# Recognizing a helical surface of a DUF2255 protein

A helical surface that mixes charged side chains with nonpolar ones poses a double problem. A binder must cover the exposed leucines and alanines without stripping water from neighboring aspartates and lysines, unless it offers them a partner in return. A nanobody faced this problem on a DUF2255 family protein from a Chloroflexota bacterium.

Target sequence: MKAFPPADLARLRREGEVRIEPAAQDRERPAKPIIWVVTDDSGVFVRSYLGARGKWYQRLRKDPRATLHVGRQRIPVRARAVSGGALNKRVDDAYLHKYGKRSPDSTAAMLKPNVRRTTLRLVPA

Starting nanobody: EVQLQESGGGLVQAGGSLRLSCAASGSISNAILVGWYRQAPGKQREVVAVITSSGSIYYVDSVKGRFTISRDNAKNTVYLQMNSLKPEDTAVYYCNVKRYSGKITSEWGKGTLVTVSS

Here is the predicted structure of the unmutated complex.
């Protein structure tokens, strides 16, 4: 499995908000919604705060290719659906440690059962 | 709609220990996030320790290794064991429960004062 460059991982770990741009879009002006990204030793993860109804999430479920926009930097990625209680607990931990101090209400929203079920692993394209 | 009551605060010498309790008037077993916050004079309220429905726990760095959060769902109670207390731990400690039922709600207790003297 291809690994993110260490500099990209460090930036994703540090940045509070990034934008995600799904490759497959049927609009003239592509959407780049703001999302939260978390990391741990096993990878890079995202969740849809709207659950399965999130448009960017739905697009990635059909075509897993996307670009992360971190400021001016573009990082091509592919999304993979992941599951499992142990993995979801590790991702919960990552959200708590990254956002729990400054944004406790929004962090709680990312831990809801319907949001947990949307967990995607991001890997380099 | 759930009421929270903290207890166990007081005056303690530095290096001492206290155990805070937070009793809920109803079930908190379905809470997404439960825990303790504190507010020192002249400062903003900050997270101290929280625990999720999945059992994940977060401690602010300044208390890690010294404080332990736990809960007893049968008693609808959350605990904070505070060891090796320092003067900078002096604050009013608040219990908080965040629940989801169509929206996130946040319930706060009235607080219990912890004073740590040197």
């Amino acid at each position: 499995m291809k690994a993110f460059p260490p500099a990209d991982l460090a930036r994703l770990r540090r940045e509070g908000e990034v934008r995600i741009e799904p490759a497959a879009q049927d609009r003239e002006r592509p959407a780049k919604p703001i999302i939260w990204v978390v990391t741990d030793d096993s990878g890079v993860f995202v969740r849809s705060y709207l659950g399965a109804r999130g448009k960017w999430y739905q697009r990635l479920r059909k075509d897993p290719r996307a670009t992360l926009h971190v400021g001016r930097q573009r990082i091509p990625v592919r999304a993979r659906a992941v599951s499992g209680g142990a993995l979801n607990k590790r991702v919960d931990d990552a959200y708590l440690h990254k956002y729990g101090k400054r944004s406790p209400d929004s962090t709680a929203a990312m831990l809801k059962p319907n949001v947990r079920r949307t967990t995607l692993r991001l890997v380099p394209a | 709609e759930v009421q929270l009551q903290e207890s166990g605060g007081g005056l303690v010498q530095a290096g001492g220990s206290l155990r805070l309790s937070c009793a809920a008037s109803g079930s908190i077993s379905n809470a997404i996030l439960v825990g303790w916050y504190r507010q020192a004079p002249g400062k903003q309220r900050e997270v101290v320790a929280v625990i999720t429905s999945s059992g994940s726990i977060y401690y602010v760095d300044s208390v890690k290794g010294r404080f332990t959060i736990s809960r007893d769902n049968a008693k609808n109670t959350v605990y904070l064991q505070m060891n090796s207390l320092k003067p900078e731990d002096t604050a009013v400690y608040y219990c908080n429960v965040k629940r989801y039922s169509g929206k996130i709600t946040s319930e706060w207790g009235k607080g219990t004062l912890v004073t740590v003297s040197s």

All structures and outcomes here were computed, not measured. Residues are numbered sequentially along each chain, without an antibody scheme. Each step edited the incumbent, the best nanobody up to that point.

## CDR2 and the surface around target Leu96

The first step made Val50→Thr in CDR2, and predicted affinity fell sharply. Valine had rested against target Leu96, whereas the variant could not be placed reliably. Threonine has a similar shape but trades a methyl for a hydroxyl, probably a poor exchange beside a leucine.

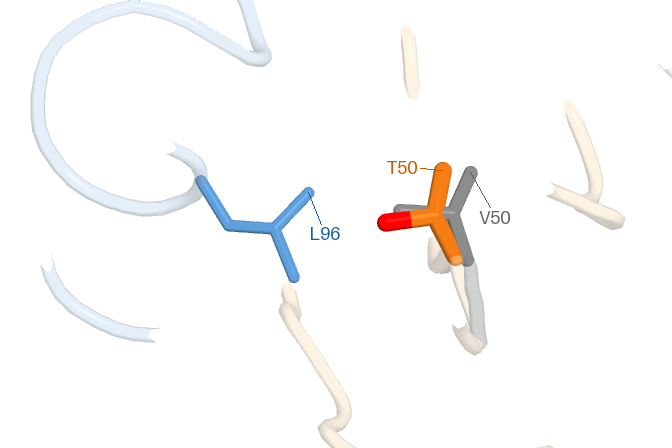
Val50→Thr beside target Leu96, overlaid on the earlier pose, with the old side chain gray, the new one orange and the target blue. These views use one predicted model apiece and draw its polar contacts as dashes; the text goes by what most predictions agree on, which may be fewer bonds.

Gly55→Asp with Tyr58→Trp had a negative predicted effect. Gly55 had grazed target Lys89, and Tyr58 had lain against target Leu96 and His97. No dependable binding mode emerged, so the costs of the added charge and the larger ring could not be separated.

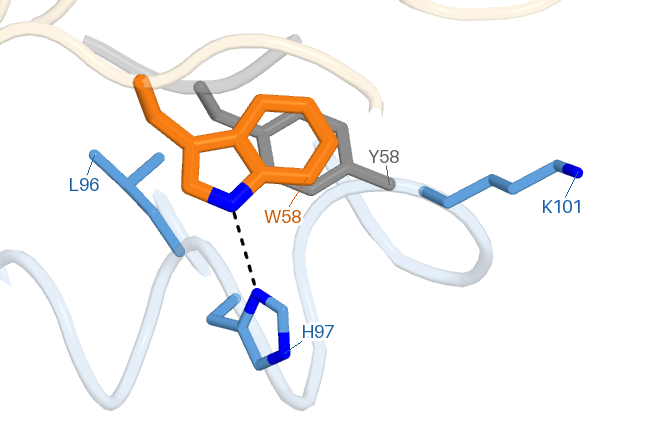
Tyr58→Trp with target Leu96, His97 and Lys101.

Pairing Ser56→Ala with Tyr100→Ala in CDR3 lowered predicted affinity greatly. The edits removed a hydroxyl bonded to target Asp93 and a ring that had leaned on target Lys112. Either loss could have mattered, and the variant's placement was uncertain. The starting design remained the incumbent.

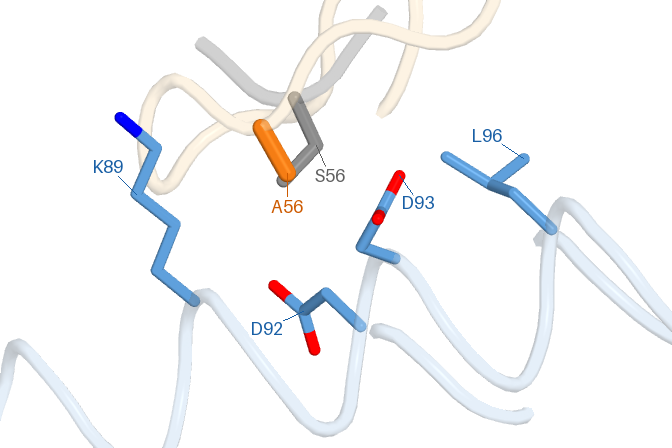
Ser56→Ala with target Lys89, Asp92, Asp93 and Leu96.

## CDR3 and the target's alanine pair

With Ile104→Leu, predicted affinity rose sharply. Isoleucine had contacted target Ala108, Ala109 and Lys112, while leucine kept only the alanines. Alanines leave a shallow surface on a helix, and moving the binder side chain's branch outward may have fitted it better, although the contacts alone did not explain the gain. This variant became the incumbent.

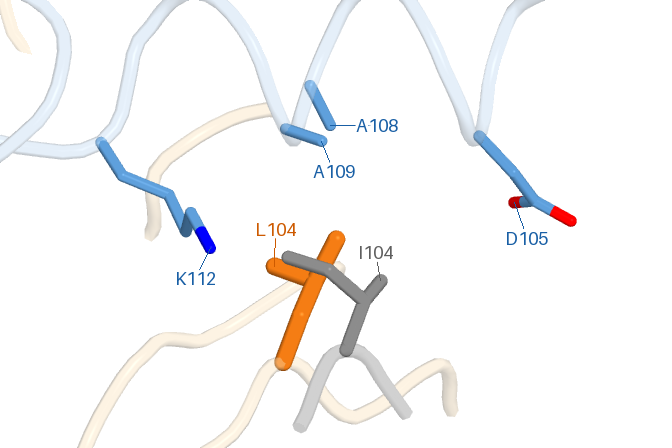
Ile104→Leu with target Asp105, Ala108, Ala109 and Lys112.

## CDR2 and CDR1 along the helices

The predicted effect of Ser56→Tyr was strongly negative. In the incumbent, serine sat against target Asp93, and with tyrosine no convincing complex formed. An aromatic ring may have been too large for so close an approach to the helix.

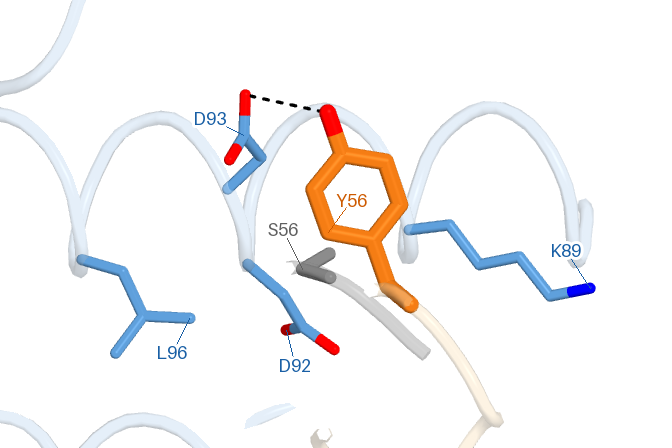
Ser56→Tyr with target Lys89, Asp92, Asp93 and Leu96.

The next step combined Ile32→Val in CDR1 with Tyr58→Phe, and its predicted effect was positive. Valine still met target Ala108 and Leu111, and phenylalanine still covered target Leu96, His97 and Lys101. The binder's framework Val47 also gained contact with target Pro104. Trimming a carbon and a hydroxyl perhaps let the surfaces settle together, but neither edit could be credited alone. Both joined Leu104 in the incumbent.

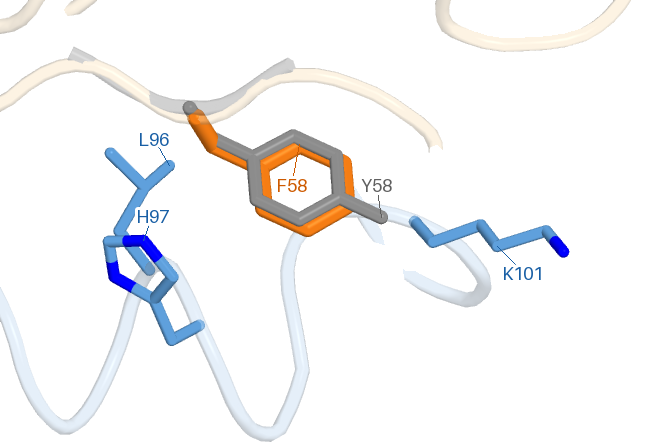
Tyr58→Phe with target Leu96, His97 and Lys101.

Ile57→Thr with Ser106→Asn brought a large fall in predicted affinity. Both positions were peripheral: binder residue 57 lost its faint contact with target Asp93, and binder residue 106 still brushed target Asp105. Elsewhere, binder Ser56 gained a hydrogen bond to target Asp93, but binder Ser54 lost its bond to target Asp92. Binder Val47 and Thr52 also left target Pro104 and Leu111, respectively, suggesting a shift across the interface.

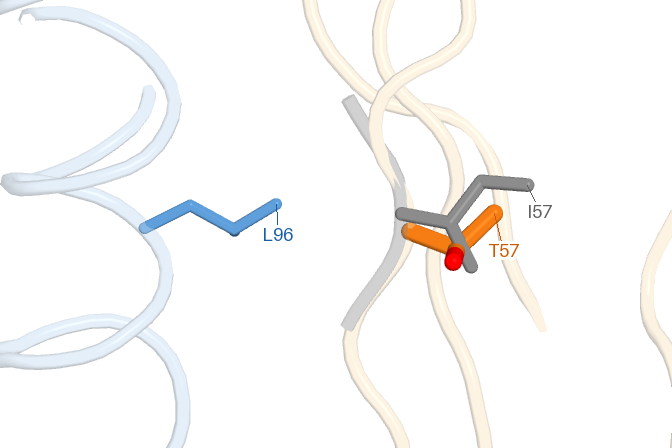
Ile57→Thr beside target Leu96.

## The edges of CDR3 and CDR2

Predicted affinity fell when Tyr100→Phe accompanied Ser106→Asn. The ring kept target Lys112 but lost Pro113, while the asparagine stayed at the fringe of target Asp105. Binder Leu104 exchanged target Ala109 for Asp105, and binder Val47 parted from target Pro104.

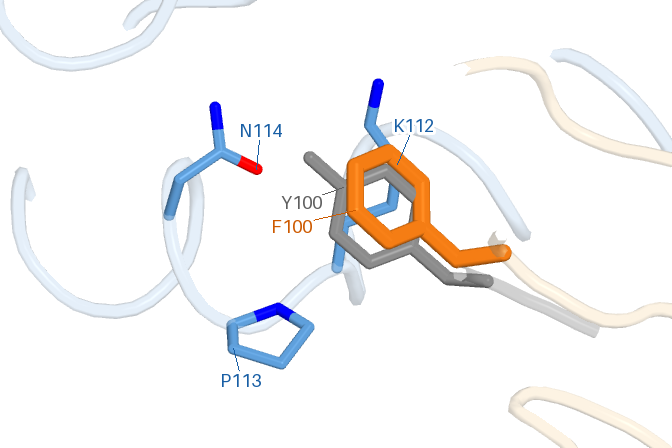
Tyr100→Phe, from the paired edit, with target Lys112, Pro113 and Asn114.

On its own, Tyr100→Phe had a negative predicted effect. The ring again held target Lys112 and lost Pro113. The hydroxyl therefore seemed useful here, perhaps for its reach or its polarity near a lysine.

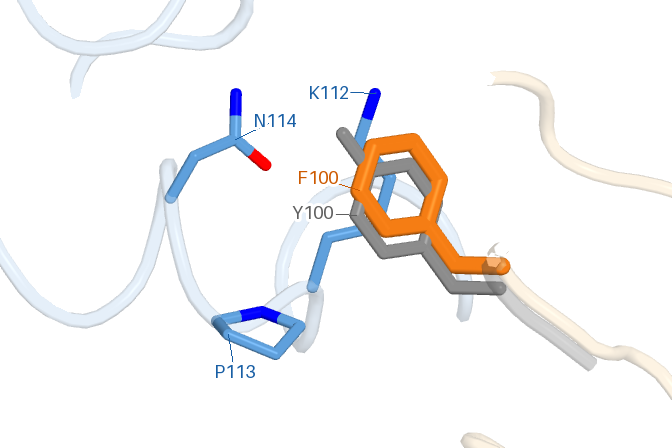
Tyr100→Phe with target Lys112, Pro113 and Asn114.

Ile57→Leu lowered predicted affinity. Either side chain only skimmed target Asp93, Leu96 and His97, yet binder Val47 and Val60 lost their respective contacts with target Pro104 and Lys101. Isoleucine may have supported the shape of CDR2 by being both nonpolar and β-branched, a combination that neither leucine nor threonine offers.

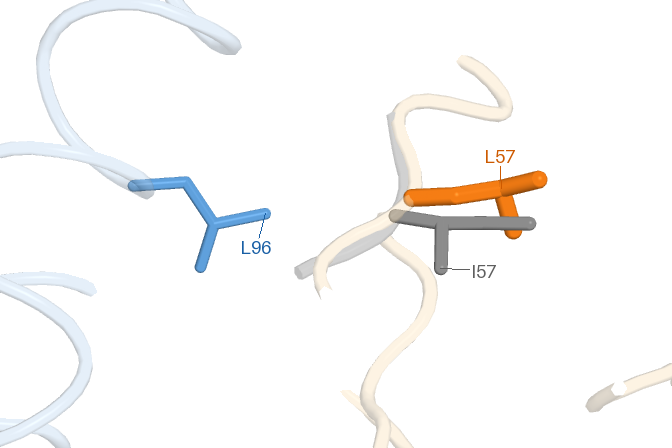
Ile57→Leu beside target Leu96.

For Ser106→Asn alone, the predicted effect was strongly negative. Its contact with target Asp105 stayed marginal, but binder Val32 moved from target Leu111 to Lys112, and binder Leu104 picked up target Asp105. Binder Val47 and Ser54 lost target Pro104 and Lys89, respectively. The larger amide may have nudged the whole nanobody. The penalty had been milder alongside Tyr100→Phe, so these effects did not simply add.

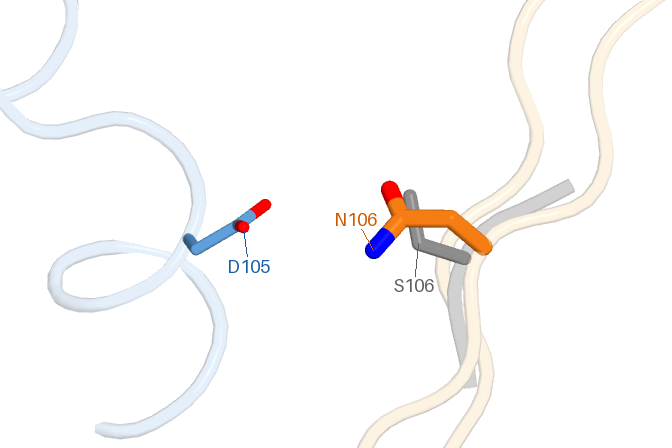
Ser106→Asn beside target Asp105.

Ser56→Ala, now by itself, made predicted affinity fall steeply. Alanine touched target Asp92 as well as Asp93, and binder Ser53 gained a hydrogen bond to target Arg116. However, binder Tyr37 and Val47 lost target Pro104, and binder Val50 lost target Leu96. Together with the tyrosine result, this suggested that the target's aspartates suited a neighbor both small and polar. The incumbent was unchanged.

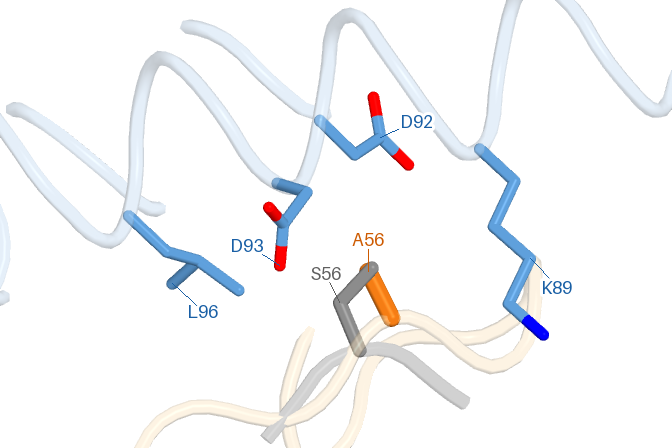
Ser56→Ala with target Lys89, Asp92, Asp93 and Leu96.

## The loops across the helical face

Combining Tyr100→Phe with Ser101→Arg had a large negative predicted effect. Tyrosine had contacted target Lys112 and Pro113, while the serine had no persistent partner. The variant could not be positioned with confidence. Since the phenylalanine alone had cost less, arginine probably added to the loss, possibly by bringing positive charge near target Lys112.

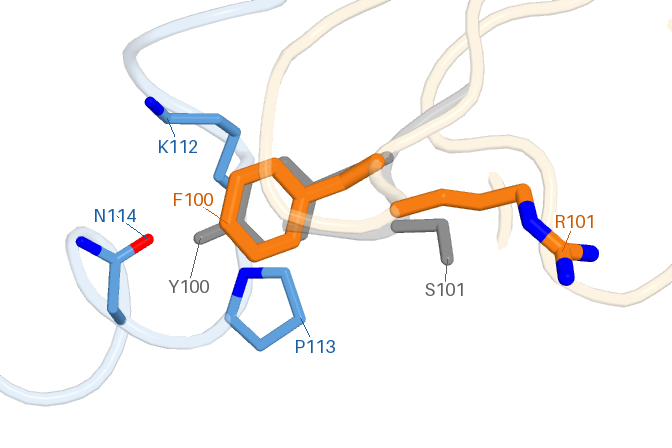
Tyr100→Phe and Ser101→Arg with target Lys112, Pro113 and Asn114.

After Leu33→Ile and Val50→Thr, predicted affinity fell far below the incumbent's. The original residues had met target Ala108 and Leu96, respectively, and the variant had no trustworthy orientation. Threonine had already been costly in the starting design, so this step said little about isoleucine.

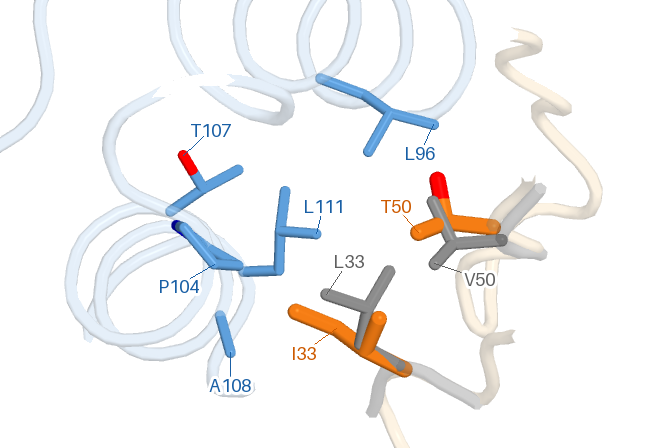
Leu33→Ile and Val50→Thr, overlaid on the earlier pose, with target Leu96, Pro104, Thr107, Ala108 and Leu111.

Gly55→Asp with Ser56→Arg also caused a steep fall in predicted affinity. Two small residues, near target Lys89 and Asp93 respectively, acquired charges opposite to those neighbors, yet no reliable complex resulted. Crowding or the loss of glycine's backbone freedom may have outweighed any attraction.

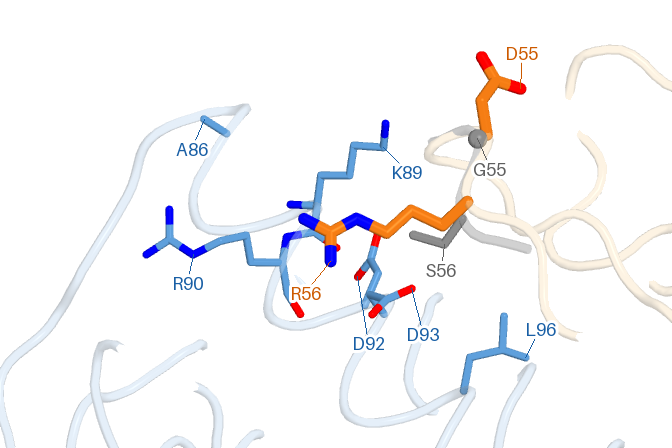
Ser56→Arg and Gly55→Asp, overlaid on the earlier pose, with target Ala86, Lys89, Arg90, Asp92, Asp93 and Leu96.

The predicted effect of Ser54→Thr with Leu104→Pro was strongly negative. Serine had touched target Lys89 and hydrogen-bonded to Asp92, and leucine had covered the target's alanine pair. The new contacts could not be established. Proline may have distorted CDR3, or threonine's methyl may have hindered the hydrogen bond.

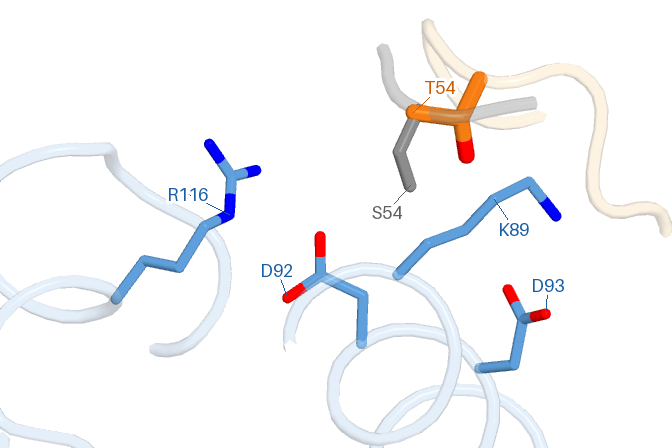
Ser54→Thr with target Lys89, Asp92, Asp93 and Arg116.

Ser29→Ala with Tyr100→Phe reduced predicted affinity. Binder residue 29 had no lasting target contact in either form, and this time the ring retained both target Lys112 and Pro113. The contacts left the decline unexplained, though it matched the outcome of Tyr100→Phe alone.

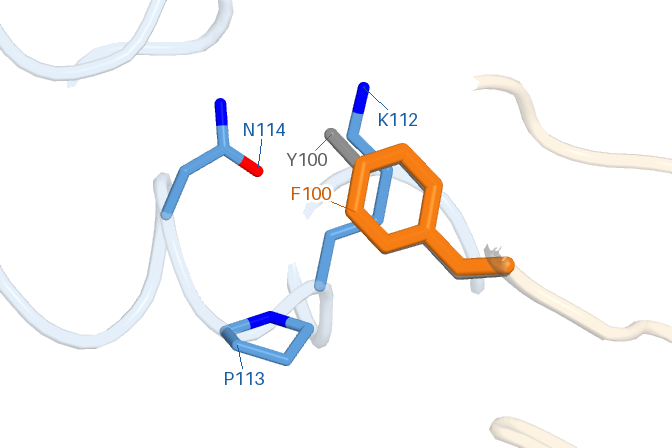
Tyr100→Phe with target Lys112, Pro113 and Asn114.

## The interface as a whole

The best design carried Ile32→Val, Tyr58→Phe and Ile104→Leu. Its predicted affinity was far above that of the start, and its interface was modelled with moderate confidence.

Final nanobody: EVQLQESGGGLVQAGGSLRLSCAASGSISNAVLVGWYRQAPGKQREVVAVITSSGSIFYVDSVKGRFTISRDNAKNTVYLQMNSLKPEDTAVYYCNVKRYSGKLTSEWGKGTLVTVSS

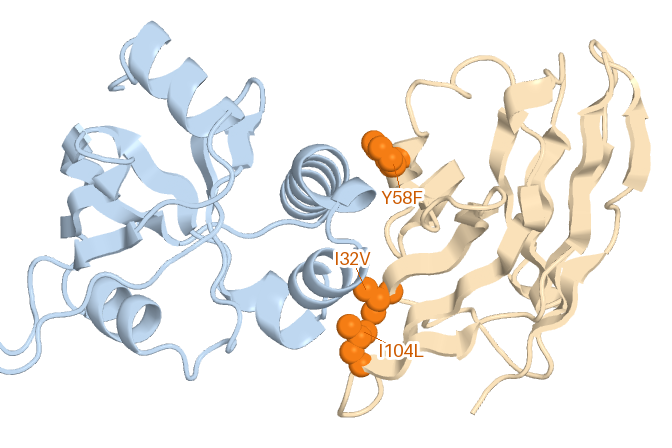
The final complex, with the target pale blue, the binder pale orange and the side chains that differ from the start as orange spheres.

The predictions favored nonpolar cover for the target's nonpolar patches: binder Val50 and Phe58 over target Leu96, and binder Val32, Leu33 and Leu104 around target Ala108, Ala109 and Leu111. Leu104 was the only gain traced to a single edit. The binder's framework residues Tyr37, Val47 and Val60 extended this cover to target Lys101 and Pro104.

Beside the target's charges, the predictions favored a small hydroxyl side chain at binder position 56 and tyrosine at 100. Binder Ser54 hydrogen-bonded to target Asp92, and binder Lys98, never edited, formed a salt bridge with target Asp105.

On the binder, they argued against a polar group at 50, bulk or loss of the hydroxyl at 56, and phenylalanine at 100. They also favored keeping Ile57 and Ser106, where even conservative edits were costly despite minimal contact with the target.